# Reading the interface of a nucleotidyltransferase minibinder

The target is a nucleotidyltransferase from Cyanobacteriota, possibly just one domain of the protein.

Target sequence: MKIDELLHEKREKILQIAQKHGAYNVRIFDLGVQDKPQLDEEVDFLVNLEPERSLLDQGGLLMELRDLLGCEVYVFTEAGLQEDYRDRVLKEAIPV

The site spans a helical surface, neighboring strands and nearby loops. Facing it is a 64-residue minibinder.

Starting binder: SEQEEKERILMALIRGVVRRGLYPNVTDAFIEEMASLLGLTVDEIKEKFDKAEKEYEEEVKAAQ

This is the structural model for those sequences.
């Protein structure tokens, strides 16, 4: 199954898991790292976290999404990225 | 232990940042929060990032 089809199929569960960890505005992005070998299917998520949440929630979200999707998952926040890189990610990010 | 679980969770984040080539692009606040959660210094967190980078580079070389 292609990763796009898997994300569509699991969309509601993805959002439910995100809400459990206080994550919202769930998006995916792809900045095209074509110069490096890619060993497995990978998905990059961009989220916002509710104010009382921590990096433990962000990491827990990453781990649960890996279990759900059965592939490598990475989770980033707008607040955790430097401004110029954040702006690049925001231009590429699309809603789940 | 709770400390071991925190370390496992936060190491997953560190490896993710490294594997996506984003270590130069995280904020100081991100690094400082990680240090606070683990009871470590910023330099010790940076050492974890450096080690994860080296490990990833070795994985990439072995796959070639």
């Amino acid at each position: 199954m292609k990763i796009d089809e898997l994300l569509h199929e699991k969309r509601e569960k993805i959002l439910q898991i995100a809400q459990k960890h206080g994550a919202y505005n769930v998006r995916i992005f792809d900045l095209g790292v074509q110069d490096k070998p890619q060993l497995d299917e990978e998905v990059d998520f961009l989220v916002n976290l509710e104010p009382e949440r921590s990096l433990l929630d962000q990491g827990g979200l990453l781990m649960e999404l890996r279990d759900l999707l059965g592939c490598e998952v990475y989770v980033f926040t707008e607040a955790g990225l430097q401004e110029d890189y954040r702006d690049r990610v925001l231009k590429e990010a699309i809603p789940v | 232990s709770e400390q071991e679980e925190k370390e496992r969770i936060l190491m997953a984040l560190i490896r993710g940042v490294v594997r996506r080539g984003l270590y130069p692009n995280v904020t100081d606040a991100f690094i400082e929060e990680m240090a606070s959660l683990l009871g470590l210094t910023v330099d010790e967190i940076k050492e974890k990032f450096d080690k994860a980078e080296k490990e990833y580079e070795e994985e990439v070389k072995a796959a070639q």

All structures and effects here are computed from predicted interfaces, and none is measured. Each step makes one substitution in the template, the best binder so far.

## Ala12Pro

Binder Ala12, in the first helix, only grazes target Leu62. What does proline here do to binding?

Prediction: Nothing. Pro12 rests more fully against Leu62, while binder Thr27 loses target Leu81. Proline usually strains a helix, so a small gain may be offsetting a small cost. The template stays.

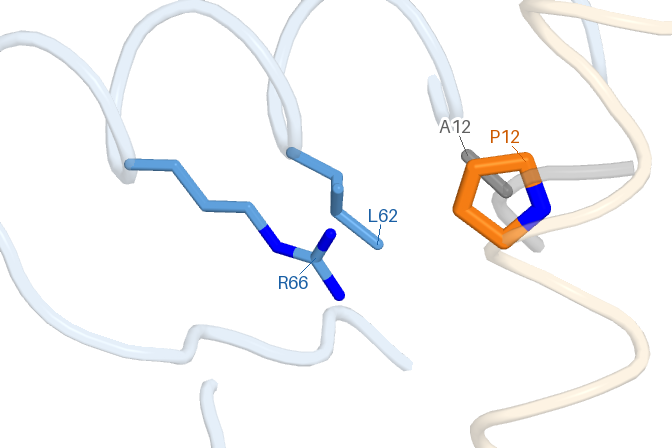
Ala12Pro near target Leu62 and Arg66, with the old side chain gray, the new one orange and target residues blue. The close-ups each come from a single predicted structure, whose polar contacts are dashed; the text counts only contacts that most of the models share.

## Leu37Tyr

Binder Leu37, in the second helix, lies against target Leu55 and Leu56. With tyrosine, does binding go up, down or stay flat?

Prediction: Down, sharply. Tyr37 touches target Ser54 and Leu56 but misses Leu55. A broad ring probably fits this leucine pair less well than a compact, branched side chain.

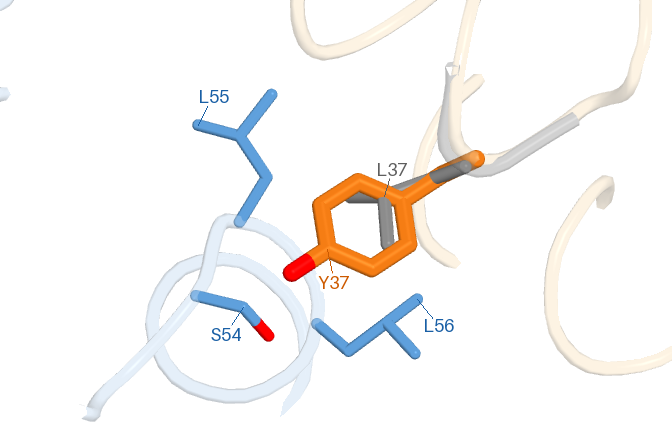
Leu37Tyr beside target Ser54, Leu55 and Leu56.

## Leu13Phe

Binder Leu13, in the first helix, sits against target Leu55, Gln58 and Gly59. Does phenylalanine hurt binding?

Prediction: Yes, binding suffers. Phe13 keeps those partners and reaches target Tyr74, but binder Pro24 and Asn25 lose their backbone hydrogen bonds to target Gln82. The larger ring may push the binder's loop out of register.

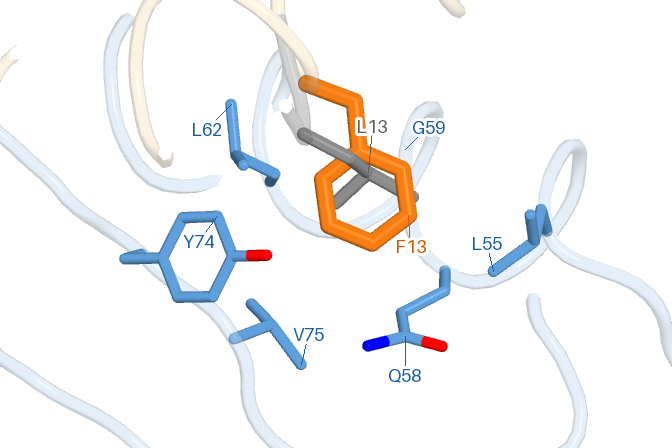
Leu13Phe with target Leu55, Gln58, Gly59 and Tyr74.

## Lys6Phe

Binder Lys6, early in the first helix, leans on target Leu56. Can you order the phenylalanine variant without worrying about binding?

Prediction: No, binding likely drops. Phe6 still meets Leu56, but binder Leu37 loses target Leu55. Lysine's flexible carbon chain may already supply enough nonpolar contact, while a rigid ring disturbs its neighbors.

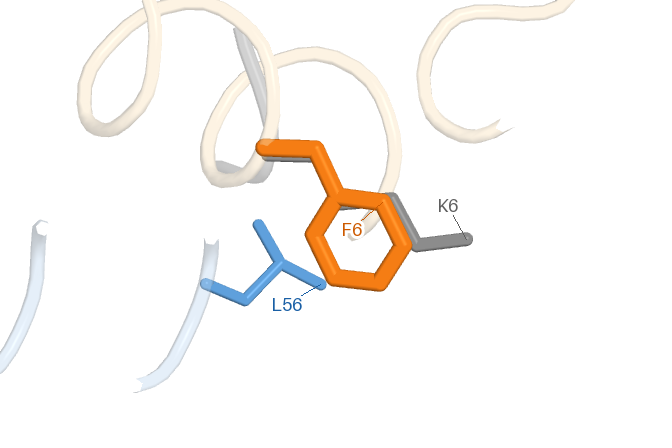
Lys6Phe next to target Leu56.

## Val26Ile

Binder Val26, in the loop after the first helix, hydrogen-bonds through its backbone to target Gln82. What verdict describes isoleucine's effect on binding?

Prediction: Improvement. The hydrogen bond remains, and binder Thr27 now also nestles against target Gly80. Ile26 gains no partner itself, so its extra carbon may help by settling the loop. This variant becomes the template.

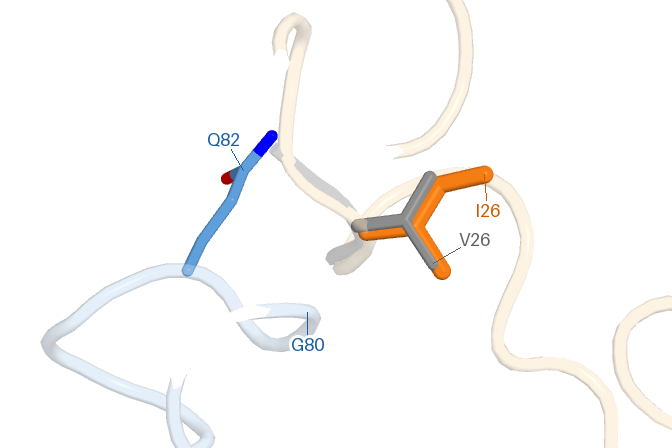
Val26Ile near target Gly80 and Gln82.

## Leu37Lys

The template, now carrying Ile26, still has Leu37 against target Leu55 and Leu56. Does lysine send binding up, down or nowhere?

Prediction: Down. Lys37 only brushes target Ser54 and Leu56. A charged tip is probably a poor replacement for leucine over this hydrophobic patch.

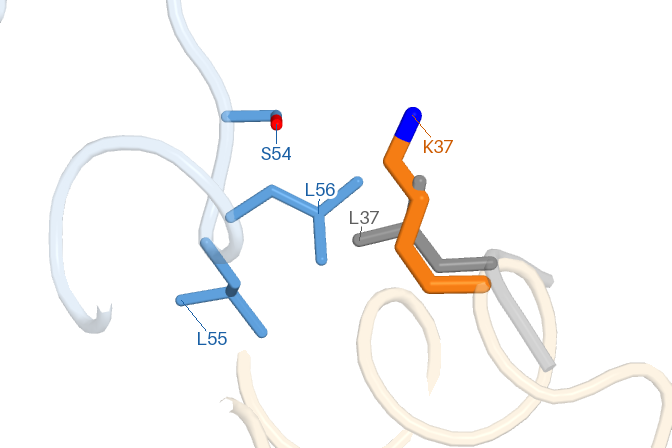
Leu37Lys beside target Ser54, Leu55 and Leu56.

## Arg20Leu

Binder Arg20, late in the first helix, forms salt bridges with target Glu42 and Asp44 and lies along target Tyr74 and Phe76. Before leucine goes on the order sheet, does it harm binding?

Prediction: Yes, badly. Leu20 touches target Phe29 and Phe76 but cannot pair with the acids. Binder Arg19 picks up Glu42, apparently without making up for the lost bridges.

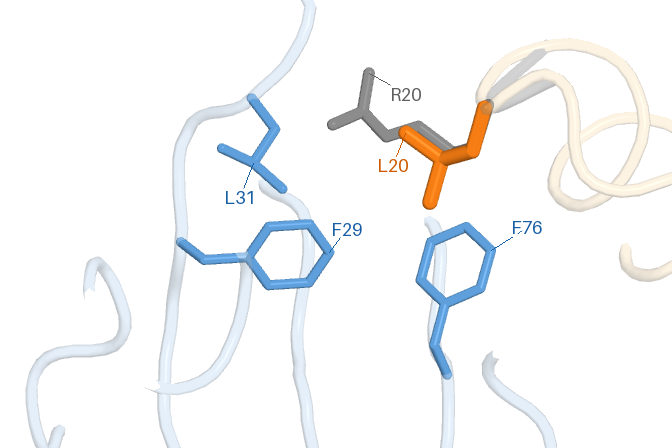
Arg20Leu with target Phe29, Leu31 and Phe76, the old binder overlaid on the new pose.

## Thr27Ile

Binder Thr27, in the loop, makes a backbone-to-backbone hydrogen bond with target Gly80 and touches target Gly80, Leu81 and Gln82. Is isoleucine a safe order?

Prediction: No, expect weaker binding. Ile27 has no lasting contact with the target, and binder Asn25 loses its backbone bond to Gln82. Threonine's smaller, polar side chain may be what lets the two loops lie close.

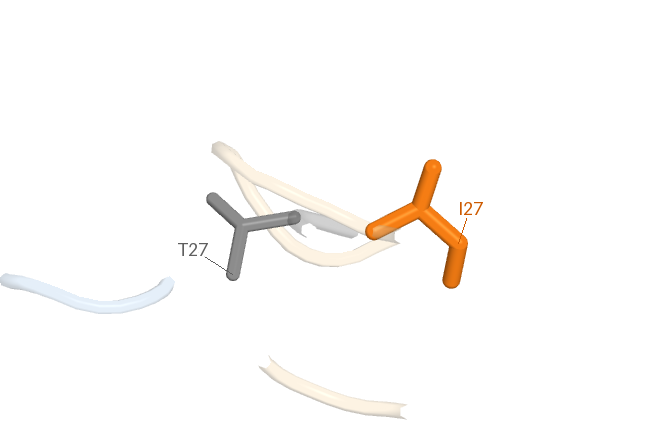
Thr27Ile, with the old binder overlaid on the new pose and no target residue near enough to draw.

## Ala12Met

In this template, binder Ala12 lightly touches target Leu62 and Met63. What change in binding does methionine bring?

Prediction: None. Met12 reaches target Met63 and Arg66, yet the design fares about the same and the template stays. This position probably lies at the rim, where extra contact adds little.

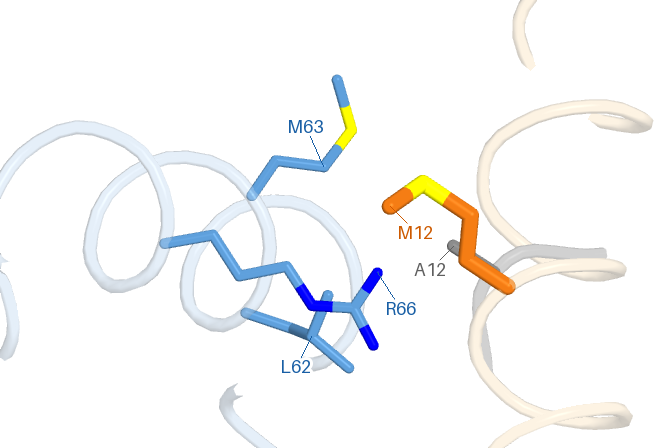
Ala12Met with target Leu62, Met63 and Arg66.

## Leu13Ser

Binder Leu13 covers target Leu55, Gln58 and Gly59. With serine, is binding up, down or flat?

Prediction: Far down. Ser13 keeps only a faint contact with Gly59. Glycine has no side chain, leaving room on the target helix that leucine probably fills and serine cannot.

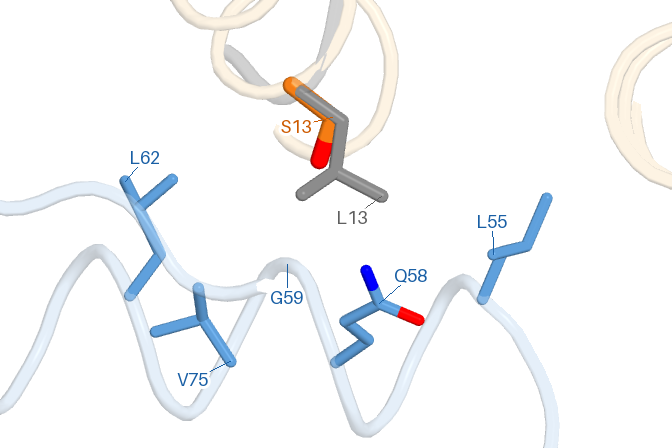
Leu13Ser facing target Leu55, Gln58 and Gly59.

## Leu37Phe

Binder Leu37 rests on target Leu55 and Leu56. Does phenylalanine, also nonpolar, cost any binding?

Prediction: Yes, a great deal. Phe37 keeps both partners, but binder Leu10 loses both and binder Lys6 loses Leu56. The ring seems to crowd out its neighbors. Tyrosine also fares very poorly here, which suggests that shape matters alongside hydrophobicity.

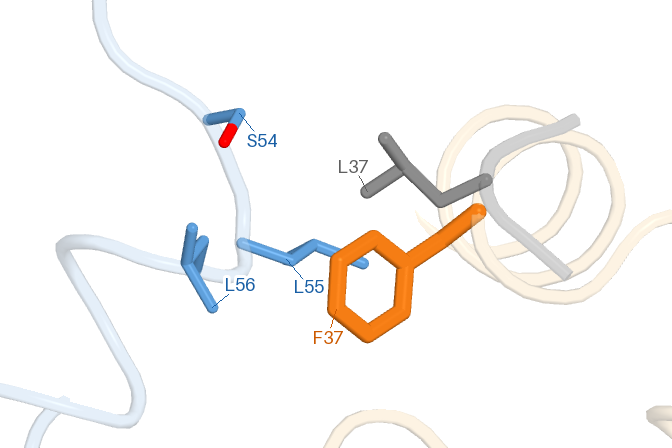
Leu37Phe beside target Ser54, Leu55 and Leu56.

## Arg20Lys

Binder Arg20 pairs with target Glu42 and Asp44 and contacts target Tyr74 and Phe76. Can you order lysine without risking binding?

Prediction: No, binding probably falls, though less than with leucine. Lys20 keeps both salt bridges and both aromatic partners, so the contacts alone do not explain the drop. Arginine's broad, flat guanidinium group may span the two acids better than a single amine.

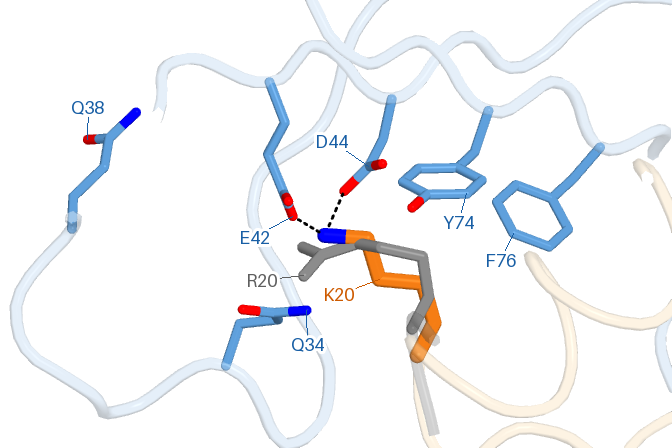
Arg20Lys among target Glu42, Asp44, Tyr74 and Phe76.

## Leu13His

Binder Leu13 makes no hydrogen bonds with its target partners Leu55, Gln58 and Gly59. Which word sums up histidine's effect on binding?

Prediction: Decline, and a large one. His13 keeps these contacts and adds hydrogen bonds to target Tyr74 and the backbone of Leu55 and Gly59. Those bonds probably fail to repay the cost of burying a polar ring. Together with phenylalanine and serine, this points to a space suited to leucine's size and nonpolar character.

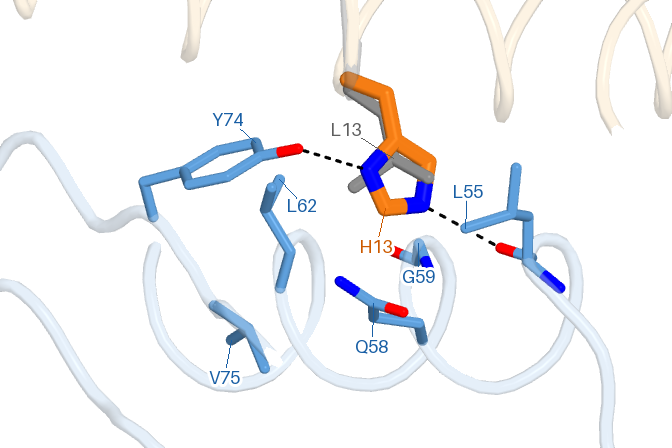
Leu13His with target Leu55, Gln58, Gly59 and Tyr74.

## Leu10Trp

Binder Leu10, in the first helix, presses against target Leu55 and Leu56. Does tryptophan move binding up, down or not at all?

Prediction: Down, steeply. Trp10 finds no stable target contact, binder Ile9 loses Leu56, and binder Leu13 loses Leu55. The indole ring is probably too large for this cluster and loosens it.

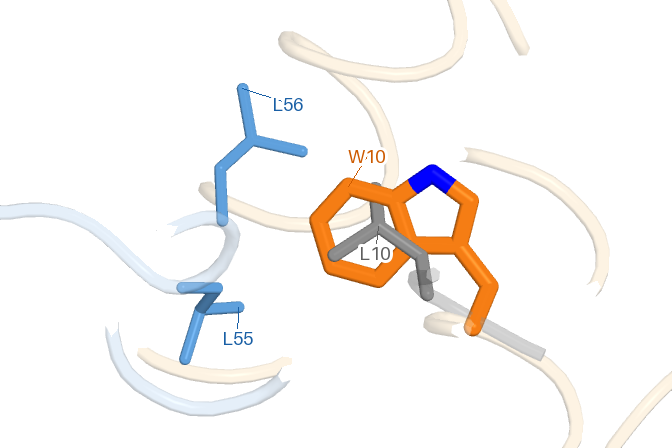
Leu10Trp near target Leu55 and Leu56.

## Arg20Thr

Binder Arg20 bridges target Glu42 and Asp44 beside target Tyr74 and Phe76. Would ordering threonine hurt binding?

Prediction: Yes, severely. Thr20 touches target Leu31 and Phe76, leaving behind both acids and Tyr74. Both uncharged replacements fare much worse than arginine, suggesting that this spot needs a long, positive side chain.

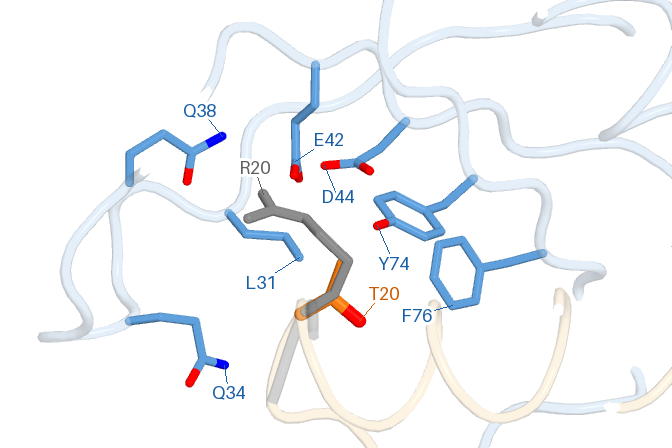
Arg20Thr with target Leu31, Glu42, Asp44, Tyr74 and Phe76.

## Arg19Glu

Binder Arg19, late in the first helix, lies against target Tyr74. Can you order glutamate without fear of losing binding?

Prediction: Yes, binding should improve. Glu19 keeps the Tyr74 contact and adds a hydrogen bond to it. It also sits near the like charge of target Glu72, but the new bond may outweigh that repulsion. This variant becomes the template.

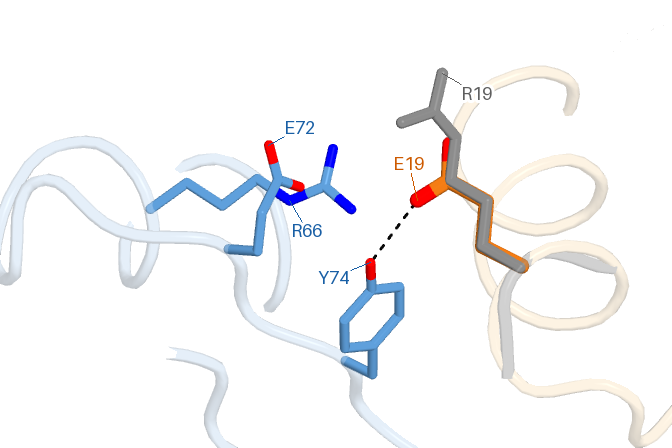
Arg19Glu near target Arg66, Glu72 and Tyr74.

## Arg8Glu

In the template, now carrying Glu19 and Ile26, Arg8 of the first helix just skims target Met63. What effect does reversing its charge have on binding?

Prediction: None. Glu8 lies more fully against Met63, but the design fares about the same and the template stays. The charged end probably points toward solvent.

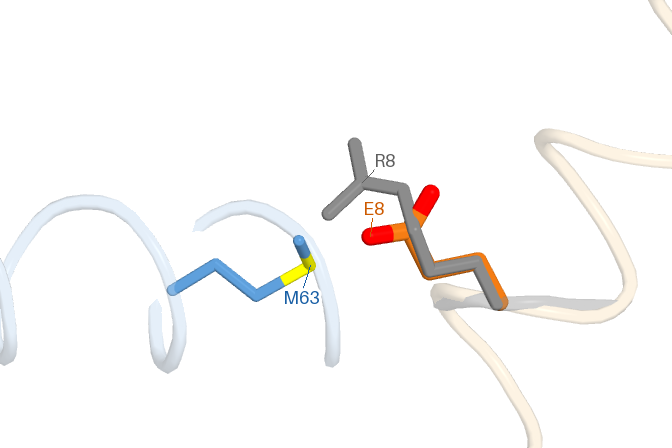
Arg8Glu beside target Met63.

## Arg8Lys

Binder Arg8 has only that glancing contact with target Met63. With lysine, is binding up, down or flat?

Prediction: Flat. Lys8 also settles against Met63, and the template stays. Either charge appears acceptable, as expected at the edge of an interface.

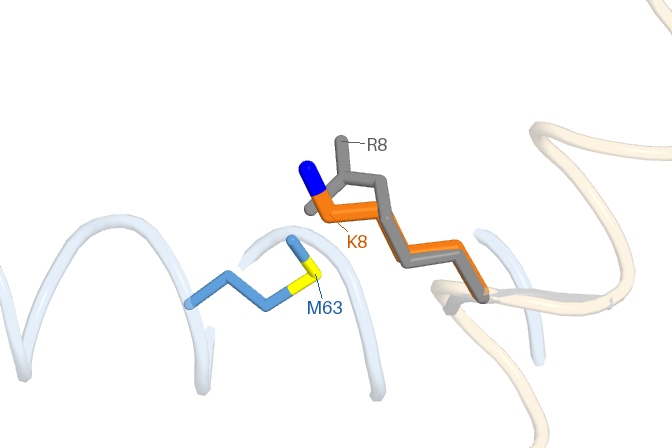
Arg8Lys beside target Met63.

## What the target wants from a binder

The best design carries Val26Ile and Arg19Glu. It is predicted to bind far better than the starting binder, with a confidently modelled interface.

Final binder: SEQEEKERILMALIRGVVERGLYPNITDAFIEEMASLLGLTVDEIKEKFDKAEKEYEEEVKAAQ

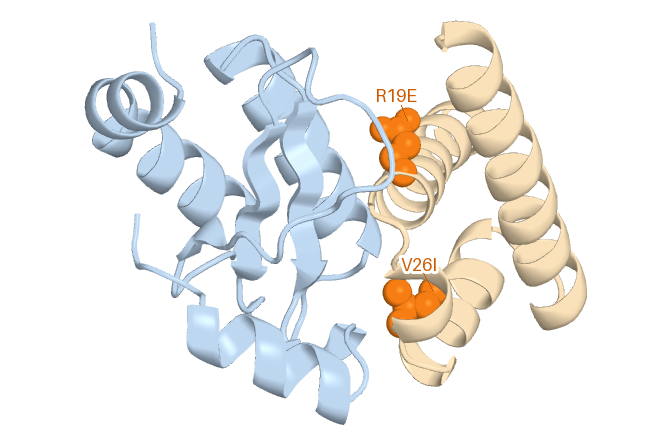
The final complex, with the target pale blue, the binder pale orange and the side chains changed from the start as orange spheres.

The predictions favor leucine at binder positions 10, 13 and 37, clustered around target Leu55, Leu56 and Gly59. Binder Ile9, Phe30, Glu33 and Met34 also contact this patch, though their contributions are untested.

On the target's strands, the models favor binder Arg20 against Glu42 and Asp44, with lysine a weaker substitute, and binder Glu19 hydrogen-bonded to Tyr74. In the binder's loop, they favor Ile26 and Thr27, in a stretch that makes backbone hydrogen bonds to target Gly80 and Gln82. Binder positions 8 and 12 tolerate the substitutions tried, with no clear gain.

The predictions argue against aromatic rings at binder positions 6, 10, 13 and 37, polar or charged replacements for Leu13 and Leu37, removing the charge at 20, and isoleucine at 27. They favor side chains that fit the space while leaving neighboring contacts intact.